The binder covered a patch of the bacterial Holliday junction resolvase RuvC where helices present a largely nonpolar surface, bordered by loops carrying glycines, a tyrosine and positively charged side chains. It was an 80-residue minibinder that faced this patch with its first and third helices.

Target sequence: MIICGIDPGTRTTGYGILDISASNSRYIAHGIISPTDKDLGKRLEAIFKELSKVLDKYSPAEIAVETSFYAINAQSALRLGQVRGVVILAATLMHIPVFEYTPTEVKKATCGYGRAGKAQVATMVRILLGLPKDSLMPEDASDALAVCVCHSSSRLMKGLAI

Starting binder sequence: MSEAERDERRLVQLLNRARGTRDPRTKRRLMRRARTVARRLKRALPELQPEALSEGEKFGKAVLRAAEERLERLRREAGQ

In silico complex, binder last:
Amino acid sequence: MIICGIDPGTRTTGYGILDISASNSRYIAHGIISPTDKDLGKRLEAIFKELSKVLDKYSPAEIAVETSFYAINAQSALRLGQVRGVVILAATLMHIPVFEYTPTEVKKATCGYGRAGKAQVATMVRILLGLPKDSLMPEDASDALAVCVCHSSSRLMKGLAI
Amino acid sequence: MSEAERDERRLVQLLNRARGTRDPRTKRRLMRRARTVARRLKRALPELQPEALSEGEKFGKAVLRAAEERLERLRREAGQ
């Protein structure tokens, strides 16, 4: 079963693709989407188009998205919400169910506790997927793969997609 | 760095080297070494309820569980 994990960001959105079967998760792909246009509408359009290409290429059965924490500031919270909305829209148009996870849930699932650091998350992602310690992988892509790992262990307990 | 932390790092290194190796003899040797390190790490971690474990112990158990799963996958690949 192919799943796609998404780490939405104000500047960079990460994605990861796993094949999850029985007790194992197999790495397929990762990437980032970093639009640079000054116009917000053009940046959101780029995220939608690039994500739609990823979803078309890998045909995931489920999408998992990290729910961003809103405490930073109102402008950043709104931008993260806009990116999340684009992700949900792309998934909906392709009839793919979406599941959401908090950063705490992702950290608990990957590292065993909810206050784990970014370096610990990246370490666990590399172990679980068998990736080399020195492999070049953007932090947002590593975080997206962590969302995949979280979903692979949590999906049966979630019950309903959003 | 504690002895458990060193074993965690060494376990990750051995598993990654075993994955990257095409030579079956070298891969088997690396897997045997990884199993030895995993057993040592397992003995170093307490058998307590999750609520009683420190954050470092929780992380160590997460590493151990992931490594054991990874070792089983590598054994299957070597048997195919």

All structures and effects on binding described here were computed, not measured. Edited residues always belong to the binder, and the residues they touched belong to the target.

## Variant 1: position 55

Glutamate 55, which lay against the target's Tyr113 from helix 3, was changed to phenylalanine. According to the model, this likely weakened binding greatly relative to the start. The binder could no longer be placed reliably, so there were no new contacts to inspect. This loop edge may prefer a flexible, charged neighbour to a rigid ring.

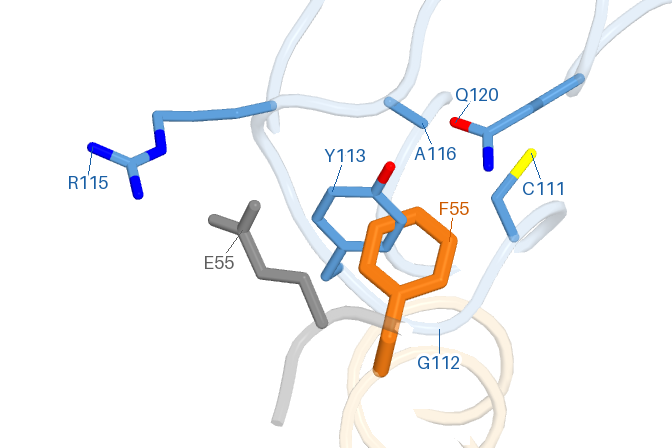
Glutamate 55 (gray) to phenylalanine (orange), overlaid on the earlier pose, with target residues including Tyr113 and Arg115 in blue. Throughout, dashed lines are the polar contacts of just the one model drawn; the discussion ignores those that don't recur across predictions.

## Variant 2: positions 59 and 69

Two helix 3 edits came together: phenylalanine 59 to valine and glutamate 69 to aspartate. Phe59 rested on the target's Cys111, Gln120 and Met124, while Glu69 grazed Asn24 and Leu128. The pair seemed to hurt predicted binding badly, and the binder's placement became uncertain. Valine probably could not span the surface the ring had covered, although the edits were not separated here.

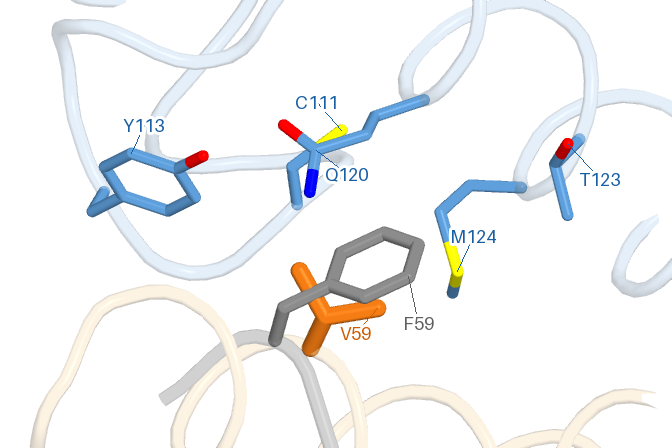
Phenylalanine 59 to valine, overlaid on the earlier pose beside target Cys111, Gln120 and Met124.

## Variant 3: positions 58 and 62

The edits were lysine 58 to leucine and alanine 62 to valine, both in helix 3. Lys58 touched the target's Gly112 and Tyr113, and Ala62 touched Cys111. This variant was predicted to bind far less strongly than the start. No dependable complex emerged, and either losing lysine or adding a branched side chain near Cys111 could have been responsible.

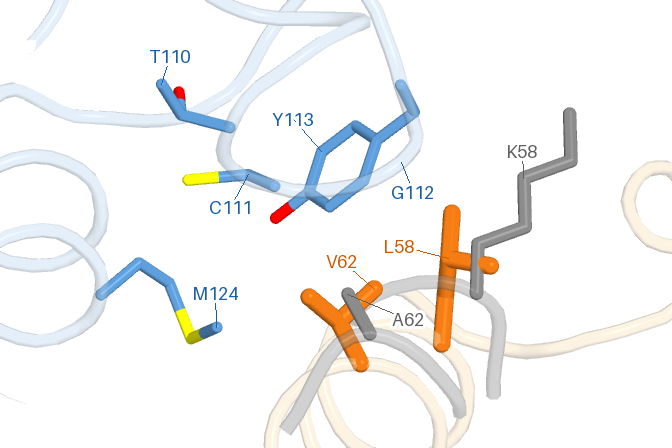
Lysine 58 to leucine and alanine 62 to valine, near target Cys111, Gly112 and Tyr113.

## Variant 4: position 58

Lysine 58, against the target's Gly112 and Tyr113, was changed to tyrosine. The model indicated a large loss of binding and gave no trustworthy pose. A slender, charged side chain may fit beside this loop better than a bulky neutral one, which would also fit the leucine result.

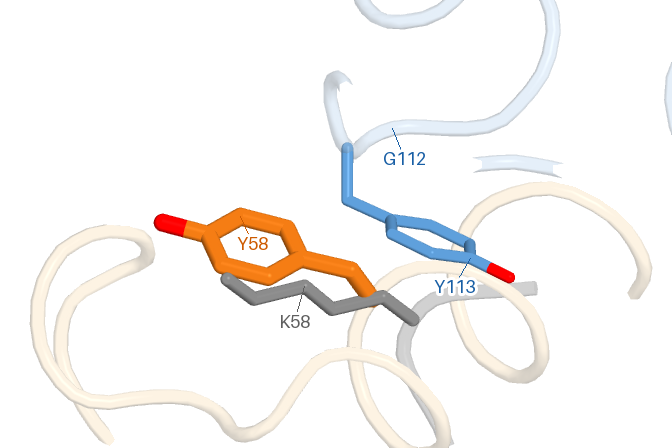
Lysine 58 to tyrosine, beside target Gly112 and Tyr113.

## Variant 5: position 16

In helix 1, asparagine 16, which only brushed the target's Leu131 and Lys133, was changed to phenylalanine. The edit seemed to help predicted binding greatly, and this became the best design so far.

The ring settled against Thr123, Arg126, Ile127, Pro132 and Lys133, and the binder's Arg73 gained contact with Asn24. The larger side chain probably engaged a patch that asparagine had hardly reached. Arginine and lysine have long hydrocarbon stems beneath their charged tips, so even a basic patch can support a ring.

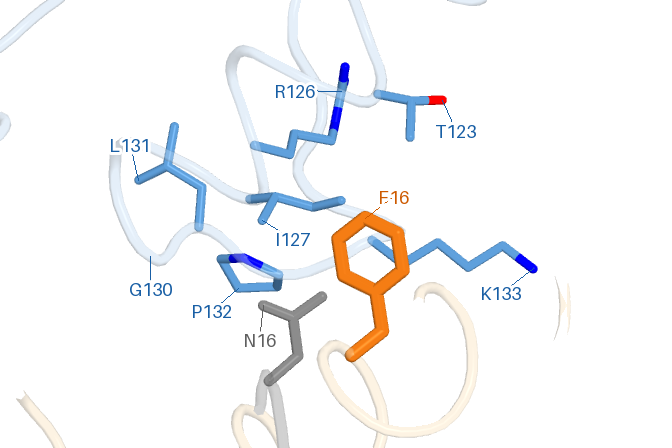
Asparagine 16 to phenylalanine, among target Thr123, Arg126, Ile127, Pro132 and Lys133.

## Variant 6: positions 15 and 16

Leucine 15 to proline was paired with phenylalanine 16 to methionine. Leu15 leaned on the target's Ile127, at the edge of the patch under Phe16. Predicted binding fell far below that of the best design so far, with no reliable placement. Proline lacks the backbone hydrogen that helical hydrogen bonding needs and may have distorted helix 1, but methionine's share remained unknown.

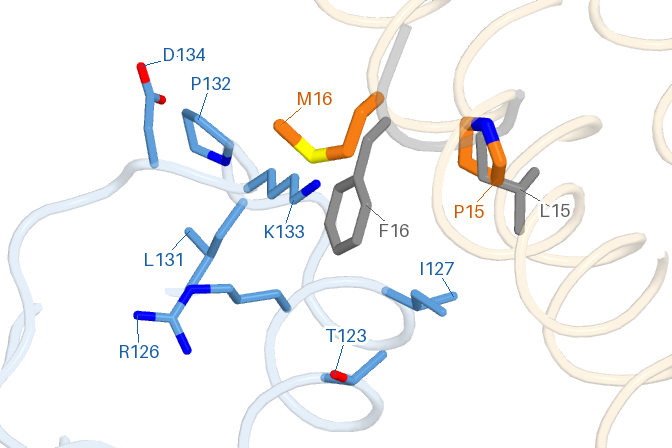
Leucine 15 to proline and phenylalanine 16 to methionine, overlaid on the earlier pose near target Ile127 and Pro132.

## Variant 7: position 70

Arginine 70, touching the target's Gly130 from helix 3, was changed to glutamine. By the model's account, this likely left binding about the same, and it was not kept. Gln70 touched Ile127 and hydrogen-bonded to the backbone of Ile127 and Leu128. Those gains may have been offset, since the binder's Arg19 lost its hydrogen bond to Gly130 and its Arg73 lost contact with Asn24.

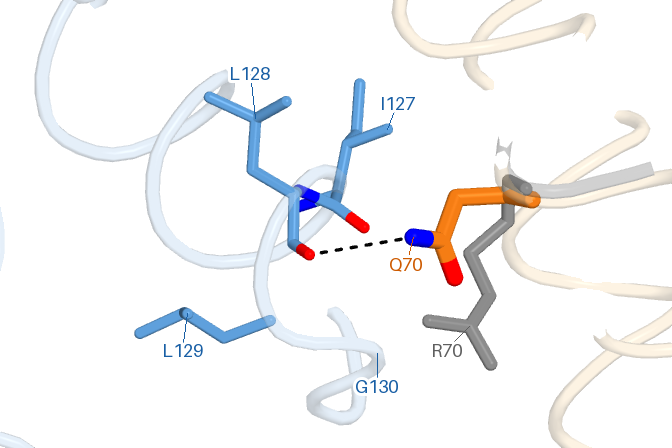
Arginine 70 to glutamine, beside target Ile127, Leu128 and Gly130.

## Variant 8: positions 3 and 69

The edits were glutamate 3 to arginine and glutamate 69 to arginine. Glu3, in helix 1, had no consistent target contact, and Glu69 skimmed Leu128. Together they seemed to help predicted binding, and both were carried forward. Arg3 still had no steady partner and Arg69 merely grazed Asn24 and Leu128, so the contacts did not explain the gain.

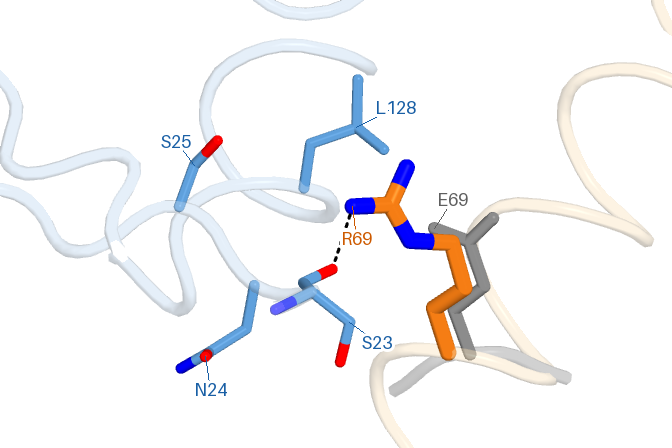
Glutamate 69 to arginine, near target Asn24 and Leu128.

## Variant 9: position 66

Alanine 66, a helix 3 residue against the target's Leu128, was changed to leucine. The variant was expected to bind much more weakly than the best design so far. Its pose was unresolved, but crowding was a plausible cause: where a methyl group already meets the target, a longer side chain can push the helices apart.

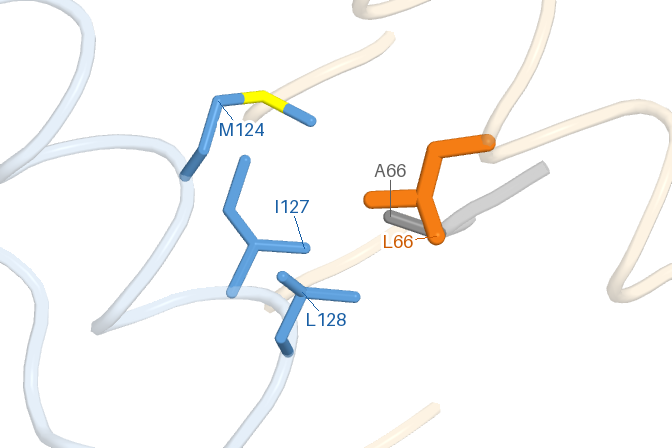
Alanine 66 to leucine, facing target Met124, Ile127 and Leu128.

## Variant 10: position 19

Arginine 19, in helix 1, was changed to isoleucine. The arginine had lain on the target's Gly130 and hydrogen-bonded to its backbone. From what the model said, the edit likely enhanced binding, and it was kept.

Ile19 retained the contact without the hydrogen bond. On helix 3, the binder's Val63 now met Met124, and its Arg70 hydrogen-bonded to the backbone of Ile127 and Leu128. Glycine has no side chain to hold a neighbour away, and a compact nonpolar partner there may have let both helices seat better.

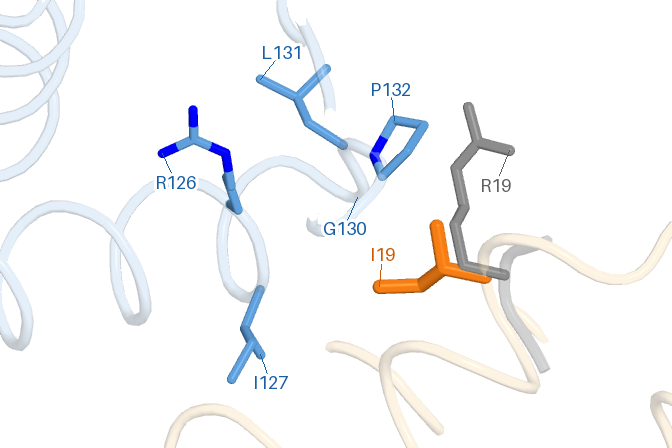
Arginine 19 to isoleucine, near target Ile127, Gly130 and Pro132.

## Variant 11: positions 62 and 73

Alanine 62 to methionine came with arginine 73 to serine, both in helix 3. Ala62 sat on the target's Cys111, and Arg73 hardly reached Asn24. The pair seemed not to matter for predicted binding and was not retained. Met62 touched Cys111, Gly112 and Met124, while Ser73 stayed marginal. Flexible, unbranched methionine apparently found room, without a net benefit for the pair.

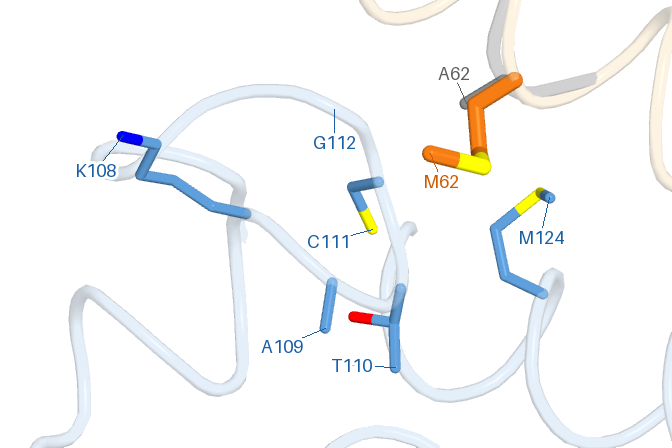
Alanine 62 to methionine, beside target Cys111, Gly112 and Met124.

## Variant 12: position 59

Phenylalanine 59 to valine was now made alone. The ring had covered the target's Cys111, Tyr113, Gln120 and Met124. Computed binding was far weaker than for the best design so far.

Val59 reached only Tyr113 and Gln120. The binder's Leu15 also lost Ile127, and its Glu55 lost both packing and a salt bridge with Arg115. The ring therefore appeared to act as an anchor that held other contacts in place.

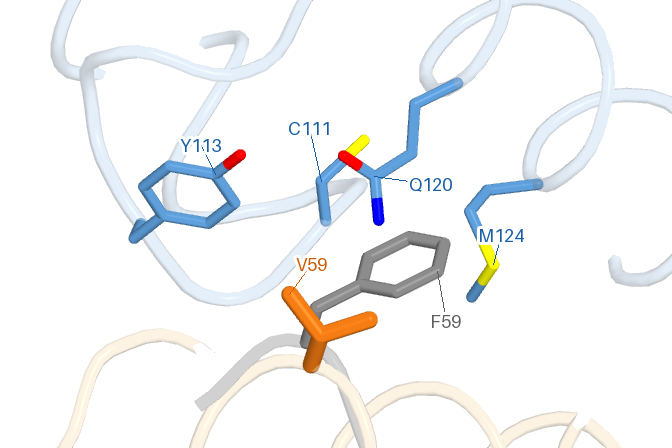
Phenylalanine 59 to valine, among target Cys111, Tyr113, Gln120 and Met124.

## Variant 13: position 16

Phenylalanine 16, on the target patch around Arg126 and Lys133, was changed to glutamate. The model suggested little effect on binding, and phenylalanine stayed. Glu16 exchanged the ring's packing for a salt bridge with Lys133, while the binder's Ile19 gained contact with Leu131 and Pro132. Charge pairing, perhaps helped by that extra packing, seemed to offer another way to engage this patch.

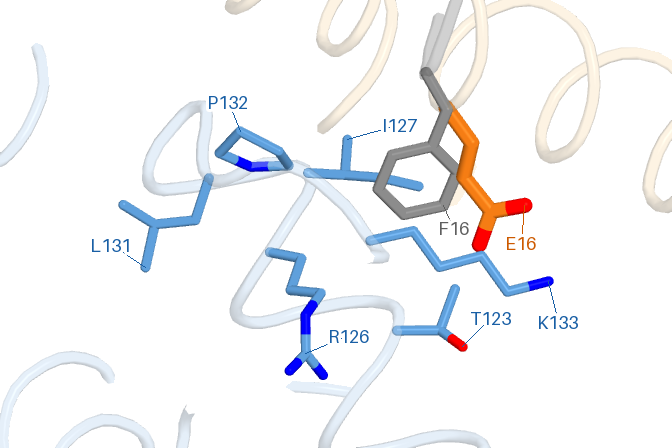
Phenylalanine 16 to glutamate, near target Arg126, Pro132 and Lys133.

## Variant 14: positions 19 and 48

Isoleucine 19 to arginine was combined with leucine 48 to phenylalanine. Ile19 rested on the target's Gly130, whereas Leu48, in a binder loop, had no regular target contact. In the prediction, these edits seemed to hurt binding severely.

Arg19 regained its backbone hydrogen bond to Gly130 and touched Pro132, but the binder's Arg70 lost its backbone hydrogen bonds and its Glu55 stopped packing against Arg115. This partly reversed variant 10, making arginine a likely contributor. Phe48 found no steady target partner, though it could have affected the binder's fold.

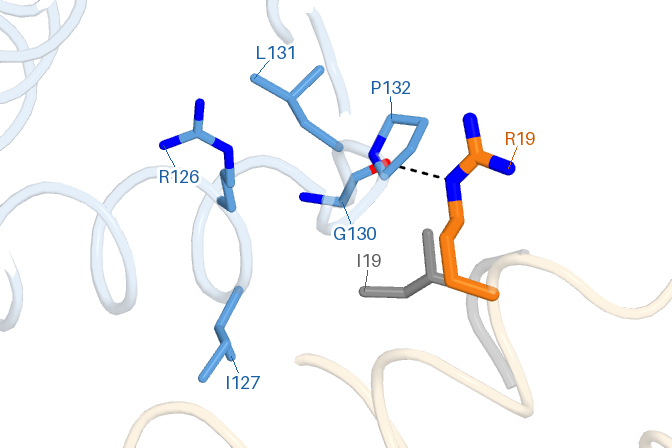
Isoleucine 19 to arginine, beside target Gly130 and Pro132.

## Variant 15: positions 19 and 70

The edits were isoleucine 19 to alanine and arginine 70 to glutamate. Both old residues touched the target's Gly130, and Arg70 also bonded to the backbone of Ile127 and Leu128. The variant was predicted to bind much less strongly than the best design so far, with no settled pose. Glutamate cannot normally donate hydrogen bonds to backbone carbonyls, and alanine offers little packing surface, so either could have contributed.

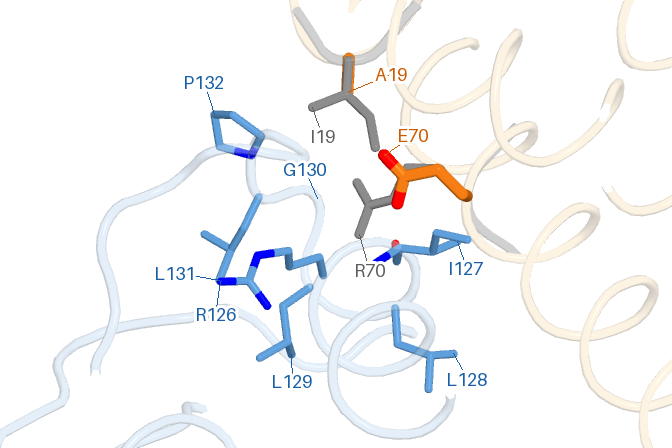
Isoleucine 19 to alanine and arginine 70 to glutamate, overlaid on the earlier pose near target Ile127, Leu128 and Gly130.

## Variant 16: positions 55 and 70

Glutamate 55 to phenylalanine accompanied arginine 70 to glutamine. Glu55 lay against the target's Tyr113 and formed a salt bridge with Arg115, while Arg70 held the backbone of Ile127 and Leu128. According to the model, the pair likely diminished binding sharply, and no credible complex was found. Variants 1 and 7, though made on earlier designs, pointed to Phe55, which could not form that salt bridge.

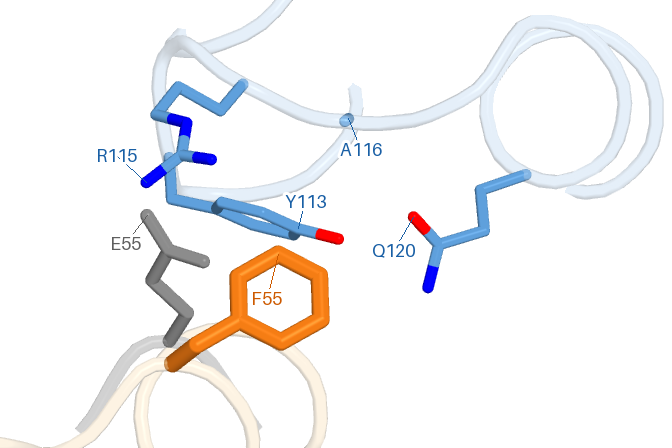
Glutamate 55 to phenylalanine, overlaid on the earlier pose beside target Tyr113 and Arg115.

## Variant 17: position 69

Arginine 69, only just within reach of the target's Asn24, was changed to serine. This seemed to make little difference to predicted binding, and arginine stayed. Ser69 hydrogen-bonded to Asn24, while the binder's Glu55 lost its packing against Arg115. A positive charge at this peripheral position was apparently unnecessary.

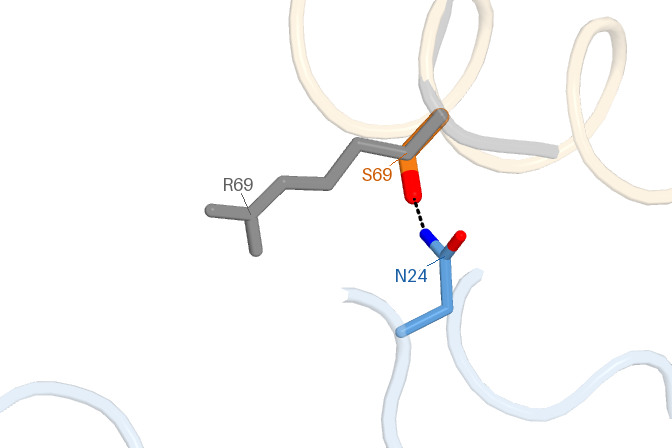
Arginine 69 to serine, beside target Asn24.

## Variant 18: positions 16 and 19

Phenylalanine 16 to glutamate was joined by isoleucine 19 to methionine. Phe16 covered the target patch around Arg126, and Ile19 touched Gly130. The variant was expected to bind about as strongly as the best design so far and was not adopted.

Glu16 formed a salt bridge with Arg126 and touched Lys133, while Met19 met Ile127 and Gly130. The binder's Val12 gained Thr123, but its Val63 lost Met124. Charge pairing and redistributed packing again appeared to compensate for the ring.

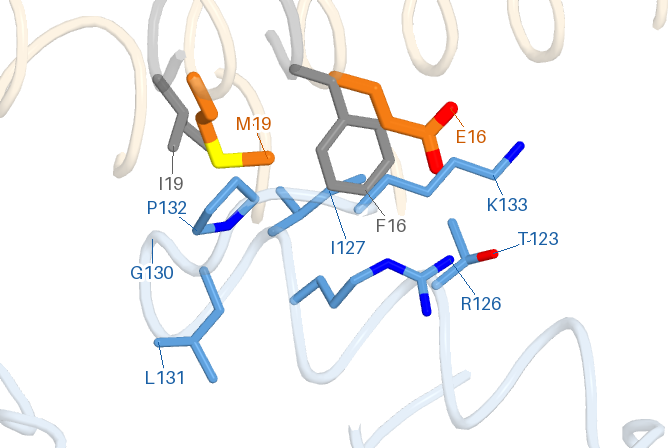
Phenylalanine 16 to glutamate and isoleucine 19 to methionine, near target Arg126, Ile127, Gly130 and Lys133.

## The resulting design

The best design overall was variant 10, predicted to bind far more strongly than the start. It carried glutamate 3 to arginine, asparagine 16 to phenylalanine, arginine 19 to isoleucine and glutamate 69 to arginine.

Final binder sequence: MSRAERDERRLVQLLFRAIGTRDPRTKRRLMRRARTVARRLKRALPELQPEALSEGEKFGKAVLRAAERRLERLRREAGQ

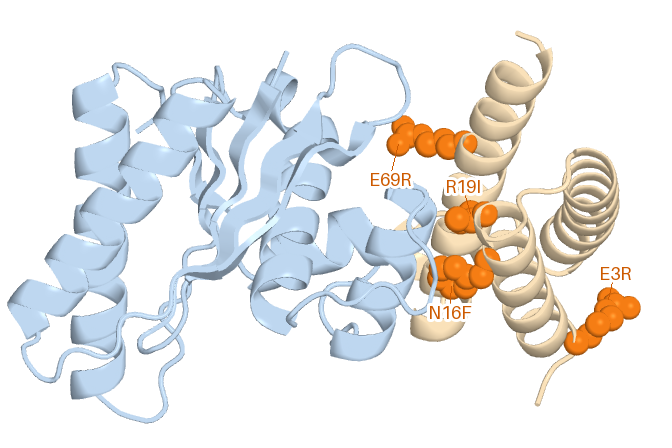
The final complex, with the target in pale blue, the binder in pale orange and the side chains that differ from the start as orange spheres.

On binder helix 3, the predictions favored a large aromatic anchor, Phe59, over the target's Cys111 and Met124, and a small residue, Ala66, against Leu128. They preferred the binder's charged Glu55 and Lys58 beside the target's Tyr113 loop, and accepted either arginine or glutamine at position 70 to donate hydrogen bonds to the target backbone. On helix 1, they favored a position 16 side chain that engaged the target's Arg126 and Lys133 patch, by ring packing or by negative charge, and a nonpolar residue such as Ile19 over Gly130.

The edits to avoid, by these predictions, were aromatic rings at binder positions 55 and 58, shrinking 59 to valine and enlarging 66 to leucine. Proline at 15 and glutamate at 70 were also suspect, although each was tried only alongside another edit.